# Editing an antibody Fv against a Micromonospora cytoplasmic protein

The target was a cytoplasmic protein from Micromonospora, or possibly one domain of it: MATFDEWLTAYDVVYRALPATSDLACPNCGHRTLRIVFTARPAAAEGYVSFWCDTCLEGIYVSRAPVPPGVTARSTDEPSEERNRGIPDYRLVT

The starting Fv, with heavy (H:) and light (L:) chains each numbered sequentially, was: VH: QVQLVQSGAEVKKPGSSVKVSCKASGGTSSSLNIHWVRQAPGQGLEWIGRIFDLIGLINYNQKFKGRATITADKSTSTAYMELSSLRSEDTAVYYCARLVLIETGFTYYWGQGTLVTVSS VL: QIQLTQSPSSLSASVGDRVTITCSASSSVNIVYWYQQKPGKAPKAWIYYTSILQSGVPSRFSGSGSGTDYTLTISSLQPEDFATYYCQQYSRDSSTFGGGTKVEIK

Co-folded model of the target and the binder:
């Protein structure tokens, strides 16, 4: 099981590459299935981030981050089921 | 490659403050994920706290909350740890450590240490 | 806060001996890190993810464990293995170190 620090380091690598996709191995299981989704108020410069692995279903949540240029954030104005489409019930790393 | 260079040794009087710097270079990210650890003479390692500047995360060991202040300057890639109201038991070597992703995986790199001596 | 208890606090052994150091957590942890520290030097990362050796660490070292019980083993002790070994865990809000195990060569 990867630590919270290792997840933060992986997030930093992925975040800095956006909007380009990253081929980074999951810090926990080694599979290359890391996913990242931004959600923000319409036209807001900052949003919250879900960052997880689709294979081991572990990840983190970042409560506030600038949305990088070229990245489309989901809108907080959408119903929760639409905002969360494709985001599994992954375990938050502690 | 990845390096952490700390400020030099300091001698302080009880009741004063000390601020130790840790300049980071190398690695795949300019973000600072820095932990501070100290070691009193002849004693083990003690975690003081951490900062991850990218997300504004700062945590302290409760023992030091109220006395320790951890900050970072992203423009100089430097983290700082300030300890106030110094006592003789704060005499220790203070280390910074940084988690970095390299080709072989995640590893912590350590600074060389900064001796802080608190004497009356 | 999770406490880590290392055993033994110190040991003396002969070159070639098998040495085992334990690290026990007060509650379940995901993984531990191990560090080697020689006198007057900063700690070095030694084992991460409980069992994976850092680059340059001799294969006579191994780590294992899960939950609350973790070990570092040296299969055949060498003179250069004289050092203090620390285990460490990280949680979301804090980190703790074990008290250390000092290994001396007879």
């Amino acid at each position: 099981m990867a630590t919270f620090d290792e997840w933060l380091t992986a997030y930093d690598v992925v975040y800095r590459a956006l909007p380009a996709t990253s081929d980074l191995a999951c810090p926990n299981c080694g599979h290359r299935t890391l996913r990242i989704v931004f959600t923000a108020r319409p036209a807001a410069a900052e949003g919250y981030v879900s960052f997880w692995c689709d294979t081991c279903l572990e990840g983190i949540y970042v409560s506030r981050a600038p949305v990088p240029p070229g990245v489309t954030a989901r809108s907080t104005d959408e119903p929760s089921e639409e905002r969360n489409r494709g985001i599994p019930d992954y375990r938050l790393v502690t | 490659q990845v390096q952490l260079v700390q400020s030099g040794a300091e001698v302080k009087k009880p009741g004063s403050s000390v601020k130790v710097s840790c300049k980071a270079s190398g690695g795949t990210s300019s973000s600072l994920n820095i932990h501070w650890v100290r070691q009193a003479p002849g004693q083990g390692l003690e975690w003081i706290g951490r900062i991850f500047d990218l997300i504004g995360l700062i945590n302290y060991n409760q023992k030091f909350k109220g006395r320790a202040t951890i900050t970072a300057d992203k423009s100089t890639s430097t983290a700082y740890m300030e300890l106030s109201s110094l006592r003789s038991e704060d005499t220790a070597v203070y280390y910074c450590a940084r988690l970095v992703l390299i080709e072989t995986g995640f590893t912590y790199y350590w600074g060389q240490g900064t001796l802080v001596t608190v004497s009356s | 806060q999770i406490q880590l208890t290392q055993s033994p606090s110190s040991l003396s052994a002969s070159v070639g001996d098998r040495v085992t150091i334990t690290c026990s957590a007060s509650s379940s942890v995901n993984i531990v890190y191990w560090y080697q520290q020689k006198p007057g030097k900063a700690p070095k990362a030694w084992i991460y993810y409980t069992s994976i050796l850092q680059s340059g660490v001799p294969s006579r070292f191994s780590g294992s464990g899960s939950g609350t019980d973790y070990t570092l083993t040296i299969s055949s002790l060498q003179p250069e293995d004289f050092a203090t070994y620390y285990c460490q865990q990280y949680s979301r809000d804090s980190s703790t170190f074990g008290g250390g195990t000092k290994v001396e060569i007879k």

Every structure and binding outcome below was computed rather than measured.

## 1. H:Y108→F/L:Y33→T

The first mutant, H:Y108→F/L:Y33→T, was a far poorer predicted binder than the starting sequence. H:Y108 in CDR-H3 had hydrogen-bonded to target D5, and L:Y33 in CDR-L1 to target E6. Phenylalanine lacks the hydroxyl and threonine holds its own on a much shorter side chain, so both carboxylates may have lost a donor. The mutant could not be placed reliably, and the effects of the edits could not be separated.

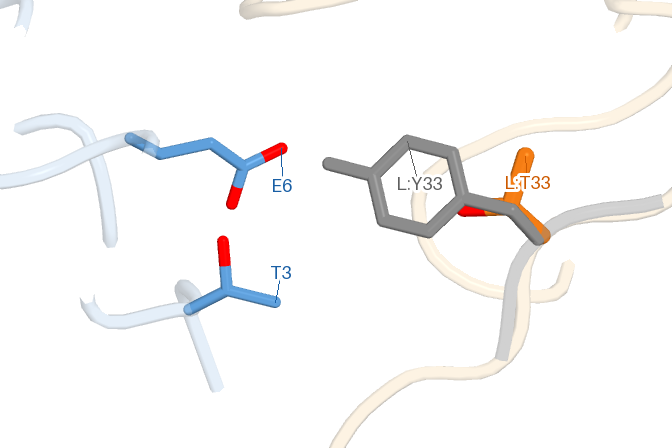
L:Y33→T overlaid on the parent's pose near target T3 and E6, with the old side chain gray, the new one orange and target residues blue. In every panel, a dashed line is a polar contact in that particular model; a bond that most other predictions lack is treated as absent in the text.

## 2. H:N33→Y/L:Y49→L

With H:N33→Y/L:Y49→L, predicted affinity fell. H:N33 in CDR-H1 had only grazed target D5 and T9, while L:Y49 in CDR-L2 had rested against target E6 and hydrogen-bonded to the backbone of target P27. No dependable complex emerged. Crowding by the new ring and loss of the old hydroxyl were both possible causes.

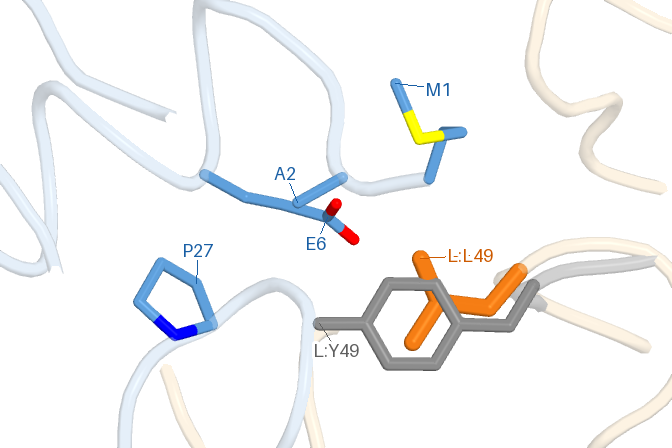
L:Y49→L superimposed on the parent's pose beside target M1, A2, E6 and P27.

## 3. L:Y90→S/L:S91→N

The CDR-L3 edits L:Y90→S/L:S91→N gave a predicted gain, and this mutant became the parent sequence. Position L:90 made only marginal contact with target T3 and D5, before and after. L:S91 had brushed target T94, and the asparagine brushed target F4 as well. Such faint contacts did not explain the gain or show which edit produced it.

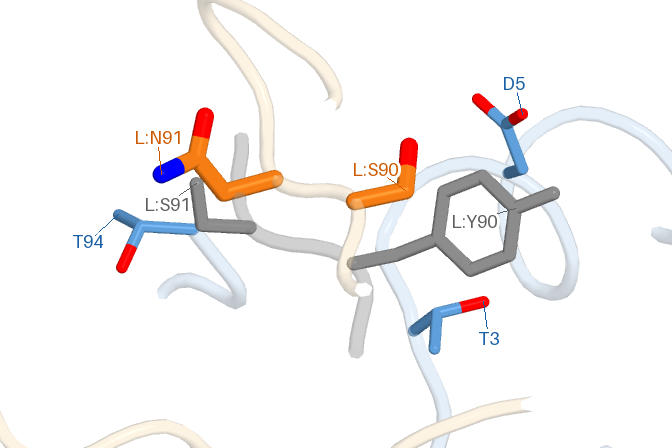
L:Y90→S/L:S91→N with target T3, D5 and T94.

## 4. L:R92→Y

Predicted binding was much weaker after L:R92→Y. In the parent sequence, this CDR-L3 arginine lay against target F4 and T94. Arginine can pack with its flexible hydrocarbon stem while leaving its polar tip in water. A rigid ring may have been unable to follow that path, although the mutant's placement was too uncertain to check.

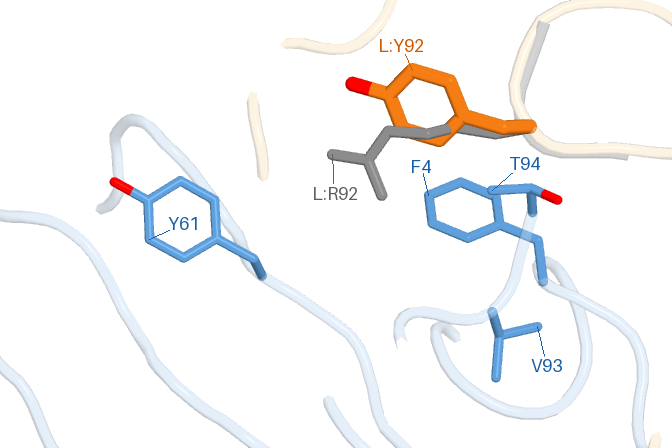
L:R92→Y overlaid on the parent's pose among target F4, Y61, V93 and T94.

## 5. L:R92→I

L:R92→I caused a large predicted loss. Isoleucine might seem a natural partner for target F4, but it branches close to the backbone and has neither arginine's reach nor a polar end. With no trustworthy pose to inspect, the cautious inference was that hydrophobicity alone could not reproduce the fit against target F4 and T94.

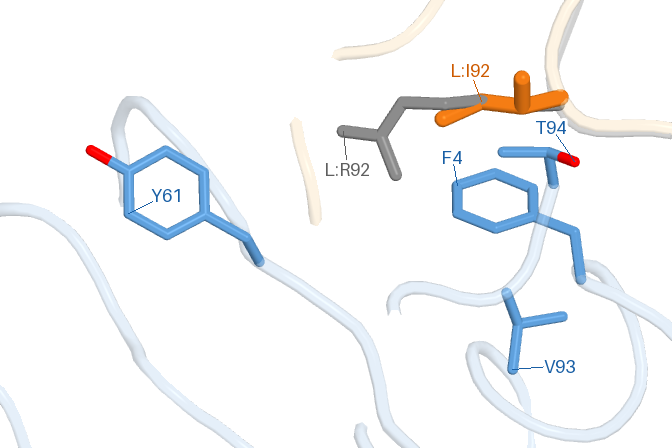
L:R92→I set on the parent's pose with target F4, Y61, V93 and T94.

## 6. H:F106→H

Predicted affinity fell sharply with H:F106→H. The CDR-H3 phenylalanine had packed against target E6, T9 and P27, spanning a helix and a neighboring loop. Histidine is also aromatic, but its smaller, more polar ring probably covered that surface less well. Its own contacts could not be assigned with confidence.

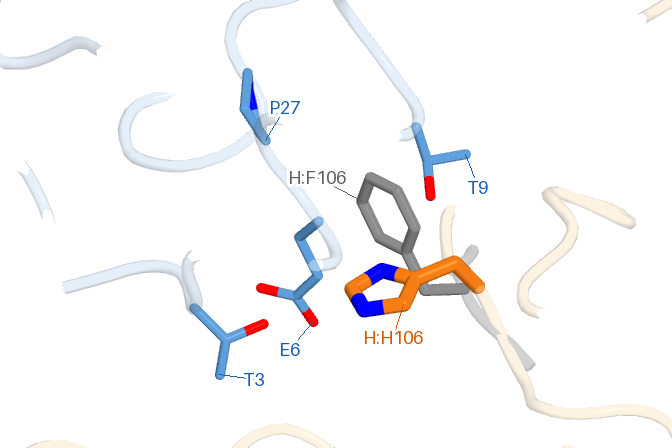
H:F106→H superimposed on the parent's pose near target T3, E6, T9 and P27.

## 7. L:N91→S

The reversion L:N91→S left predicted binding about the same, and the parent sequence kept asparagine. Either residue only skimmed target F4 and T94. Because this mutant differed from the start by L:Y90→S alone, it pointed to that edit as the source of the gain in mutant 3.

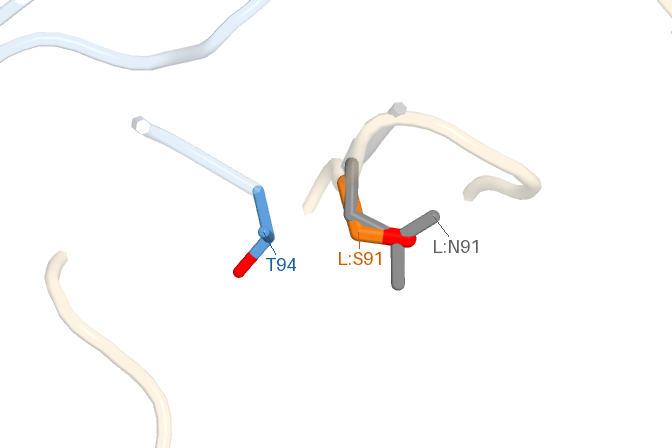
L:N91→S beside target T94.

## 8. H:L54→W

H:L54→W made the Fv a much poorer predicted binder. The CDR-H2 leucine had nestled against target Y11 and Y15, a turn apart on a helix. Tryptophan offers more nonpolar surface, but that helps only where there is room for it. Excess bulk was a plausible cause, though the modelled complex was too uncertain to establish a clash.

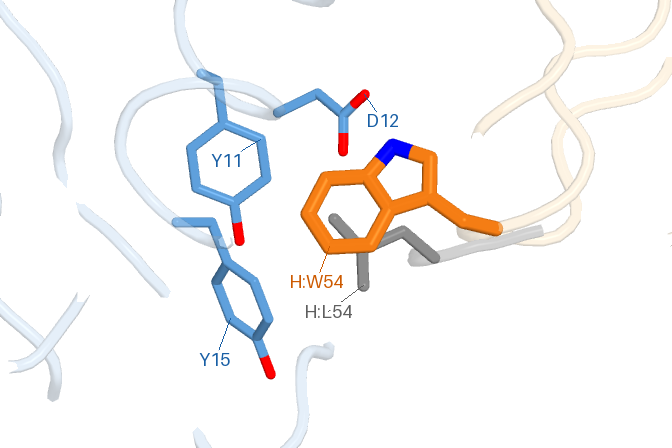
H:L54→W with target Y11, D12 and Y15.

## 9. H:F106→K

With H:F106→K, predicted binding was weaker. Lysine still lay against target E6 and hydrogen-bonded to the backbone of target P27, but the ring's packing on target T9 and P27 was gone. Nearby, H:L101 lost its contact with target L24. Together with the histidine result, this suggested that the site preferred a broad, largely nonpolar face, even beside an acidic residue.

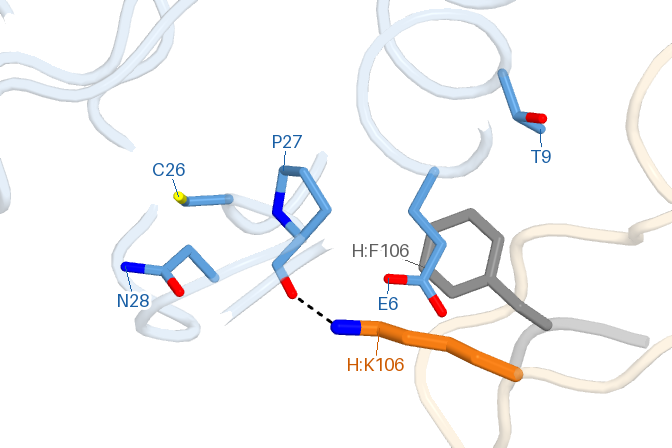
H:F106→K among target E6, T9, C26, P27 and N28.

## 10. H:F52→S/L:R92→H

The pair H:F52→S/L:R92→H produced a large predicted loss. H:F52 in CDR-H2 had covered target L8 and D12, a surface that serine is probably too small to span. Histidine meanwhile put a ring where L:R92 had met target F4 and T94. Either edit could have been responsible, and the prediction offered no reliable arrangement to examine.

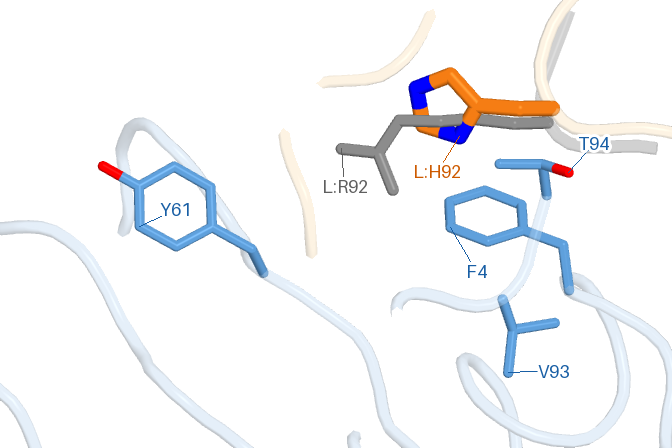
L:R92→H overlaid on the parent's pose near target F4, Y61, V93 and T94.

## 11. H:N33→L

Predicted affinity rose with H:N33→L, and the edit joined the parent sequence. Where asparagine had hardly reached target D5 and T9, leucine packed against target D5 and L8. The two side chains are similar in size, so the gain probably came from presenting a nonpolar surface to target L8 and the hydrocarbon part of target D5.

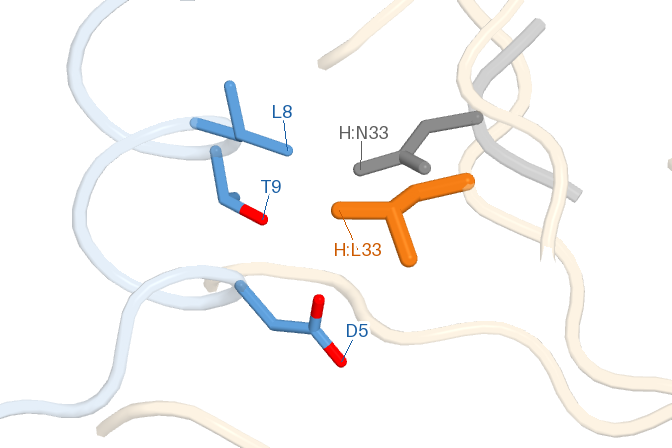
H:N33→L with target D5, L8 and T9.

## 12. L:R92→V

The L:R92→V mutant was a poorer predicted binder. Valine retained the packing against target F4 and T94, and its main chain added a hydrogen bond to that of target T94. The contacts therefore did not account for the loss, a reminder that an extra hydrogen bond need not improve a design.

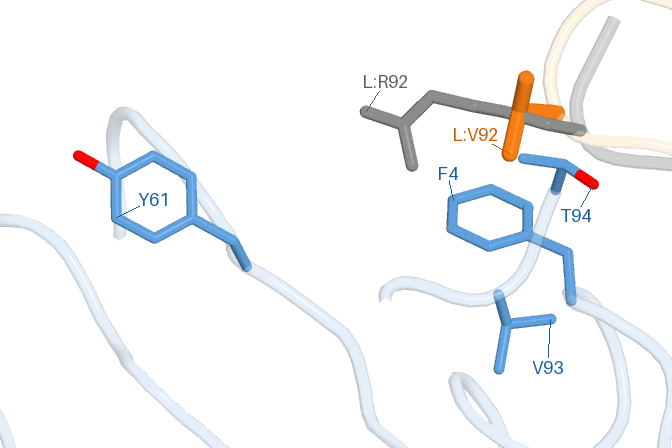
L:R92→V beside target F4, Y61, V93 and T94.

## 13. H:L33→G

After H:L33→G, predicted binding was far weaker. Glycine gave up the packing on target D5 and L8 and made no consistent contact of its own. Elsewhere, H:F52 traded target D12 for D5, H:I55 picked up target L8, and L:Y49 reached target A2. These shifts apparently could not make up for the missing leucine, and glycine may also have loosened the loop.

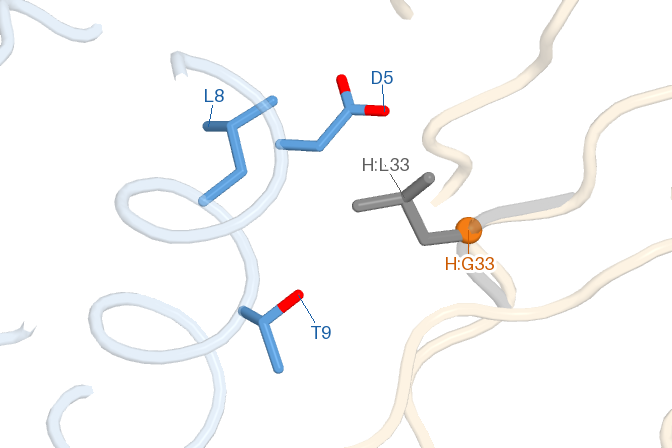
H:L33→G near target D5, L8 and T9.

## 14. L:I31→S

L:I31→S brought a large predicted gain and was carried into the parent sequence. The CDR-L1 isoleucine had leaned on target T3, whereas serine hydrogen-bonded to the backbone of target M1. Its neighbor L:N30 gained a main-chain hydrogen bond with target M1 and further bonds to the backbone of target A2 and T94. L:Y49 gave up its packing on target E6 and its bond to target P27. The smaller, polar residue probably let the target's N-terminus settle closely along CDR-L1.

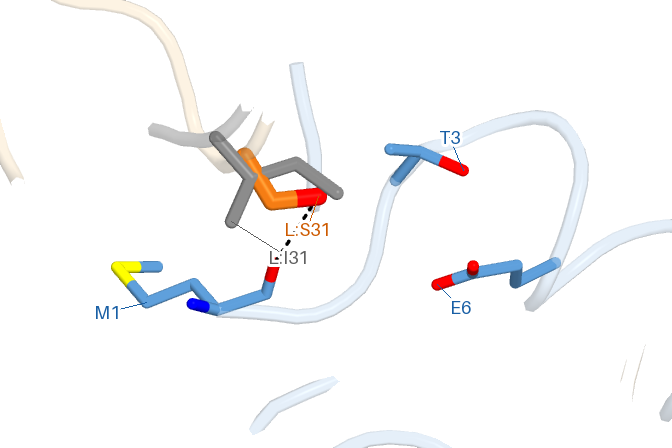
L:I31→S with target M1, T3 and E6.

## 15. H:F106→Y/L:R92→E

Predicted affinity was essentially unchanged by H:F106→Y/L:R92→E, and neither edit was kept. Tyrosine preserved the ring's contacts with target E6, T9 and P27, and glutamate lay against target F4 and T94 as arginine had. Positive charge thus seemed dispensable at L:92, where a flexible stem with a polar tip may have mattered more. A gain from one edit could, however, have masked a loss from the other.

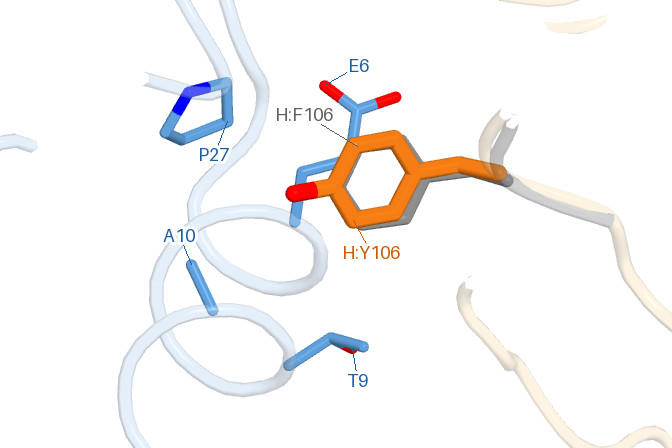
H:F106→Y among target E6, T9, A10 and P27.

## 16. L:Y49→H

L:Y49→H gave no clear predicted gain or loss, so tyrosine stayed. In this parent sequence it packed against target M1 and A2 and hydrogen-bonded to both the side chain and backbone of target N28. Histidine kept the target A2 contact and bonded to target E6 instead, while H:L99 lost its packing on that glutamate. The exchanges may have roughly cancelled.

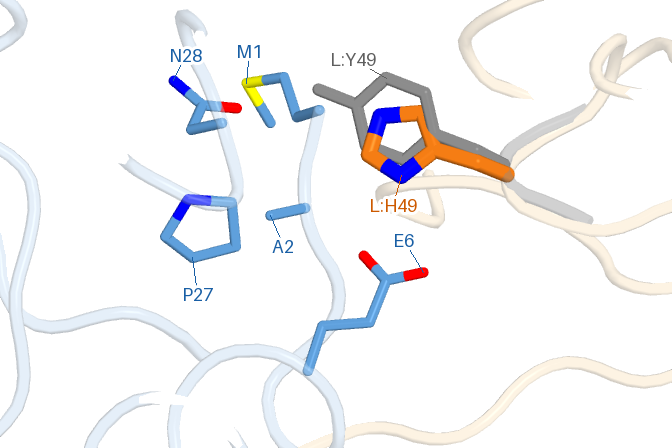
L:Y49→H near target M1, A2, E6, P27 and N28.

## 17. L:N30→R

Predicted binding held steady with L:N30→R, and the edit was not adopted. Arginine kept the hydrogen bonds to the backbone of target M1 and A2, lost the bond to target T94, and extended its packing from target M1 to A2 and V93. It also formed a salt bridge with target E58 but came close to target R91. Repulsion from that like charge, along with the lost bond, may have offset the new attraction.

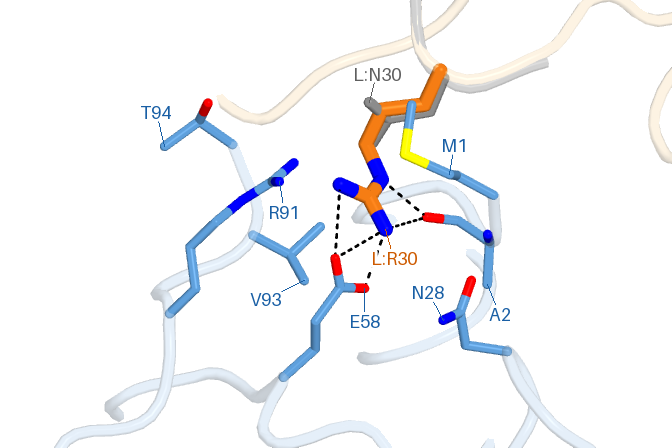
L:N30→R with target M1, A2, N28, E58, R91, V93 and T94.

## The best design and what the target wants

Mutant 14 was the best of the series and a far better predicted binder than the start, with a confidently modelled interface. It carried H:N33→L/L:I31→S/L:Y90→S/L:S91→N.

Its sequence was: VH: QVQLVQSGAEVKKPGSSVKVSCKASGGTSSSLLIHWVRQAPGQGLEWIGRIFDLIGLINYNQKFKGRATITADKSTSTAYMELSSLRSEDTAVYYCARLVLIETGFTYYWGQGTLVTVSS VL: QIQLTQSPSSLSASVGDRVTITCSASSSVNSVYWYQQKPGKAPKAWIYYTSILQSGVPSRFSGSGSGTDYTLTISSLQPEDFATYYCQQSNRDSSTFGGGTKVEIK

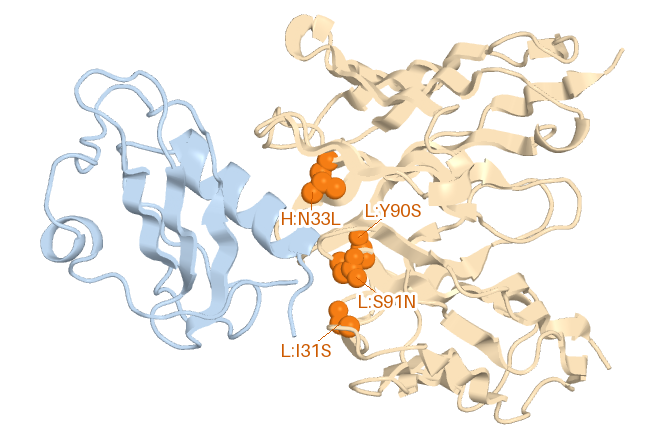
The whole final complex, with the target pale blue, the binder pale orange and side chains that differ from the start as orange spheres.

The predictions favored a binder that surrounded the charged residues of the target's N-terminal helix with polar partners. In the final model, target D5 formed a salt bridge with H:R50 and hydrogen bonds with H:H35, H:Y108 and L:S90, the last not seen when that serine was introduced. Target E6 bonded to L:Y33, while H:S29, H:S30 and H:S31 between them engaged target D12 and R16. Most of these binder residues were never edited alone, so their individual importance remained uncertain.

Around those bonds, the predictions favored nonpolar side chains of matching size: leucine at H:33 against target D5 and L8, leucine at H:54 against target Y11 and Y15, and phenylalanine, or possibly tyrosine, at H:106 across target E6, T9 and P27. In the light chain they favored a small polar residue at L:31 beside the target's N-terminus, serine at L:90, and a flexible, polar-tipped side chain at L:92. Positions L:30, L:49 and L:91 each tolerated an alternative.

The predictions argued against glycine at H:33, tryptophan at H:54, histidine or lysine at H:106, and aromatic or β-branched residues at L:92. On the less direct evidence of paired edits, they also favored keeping the ring of H:F52 and the tyrosines H:Y108 and L:Y33.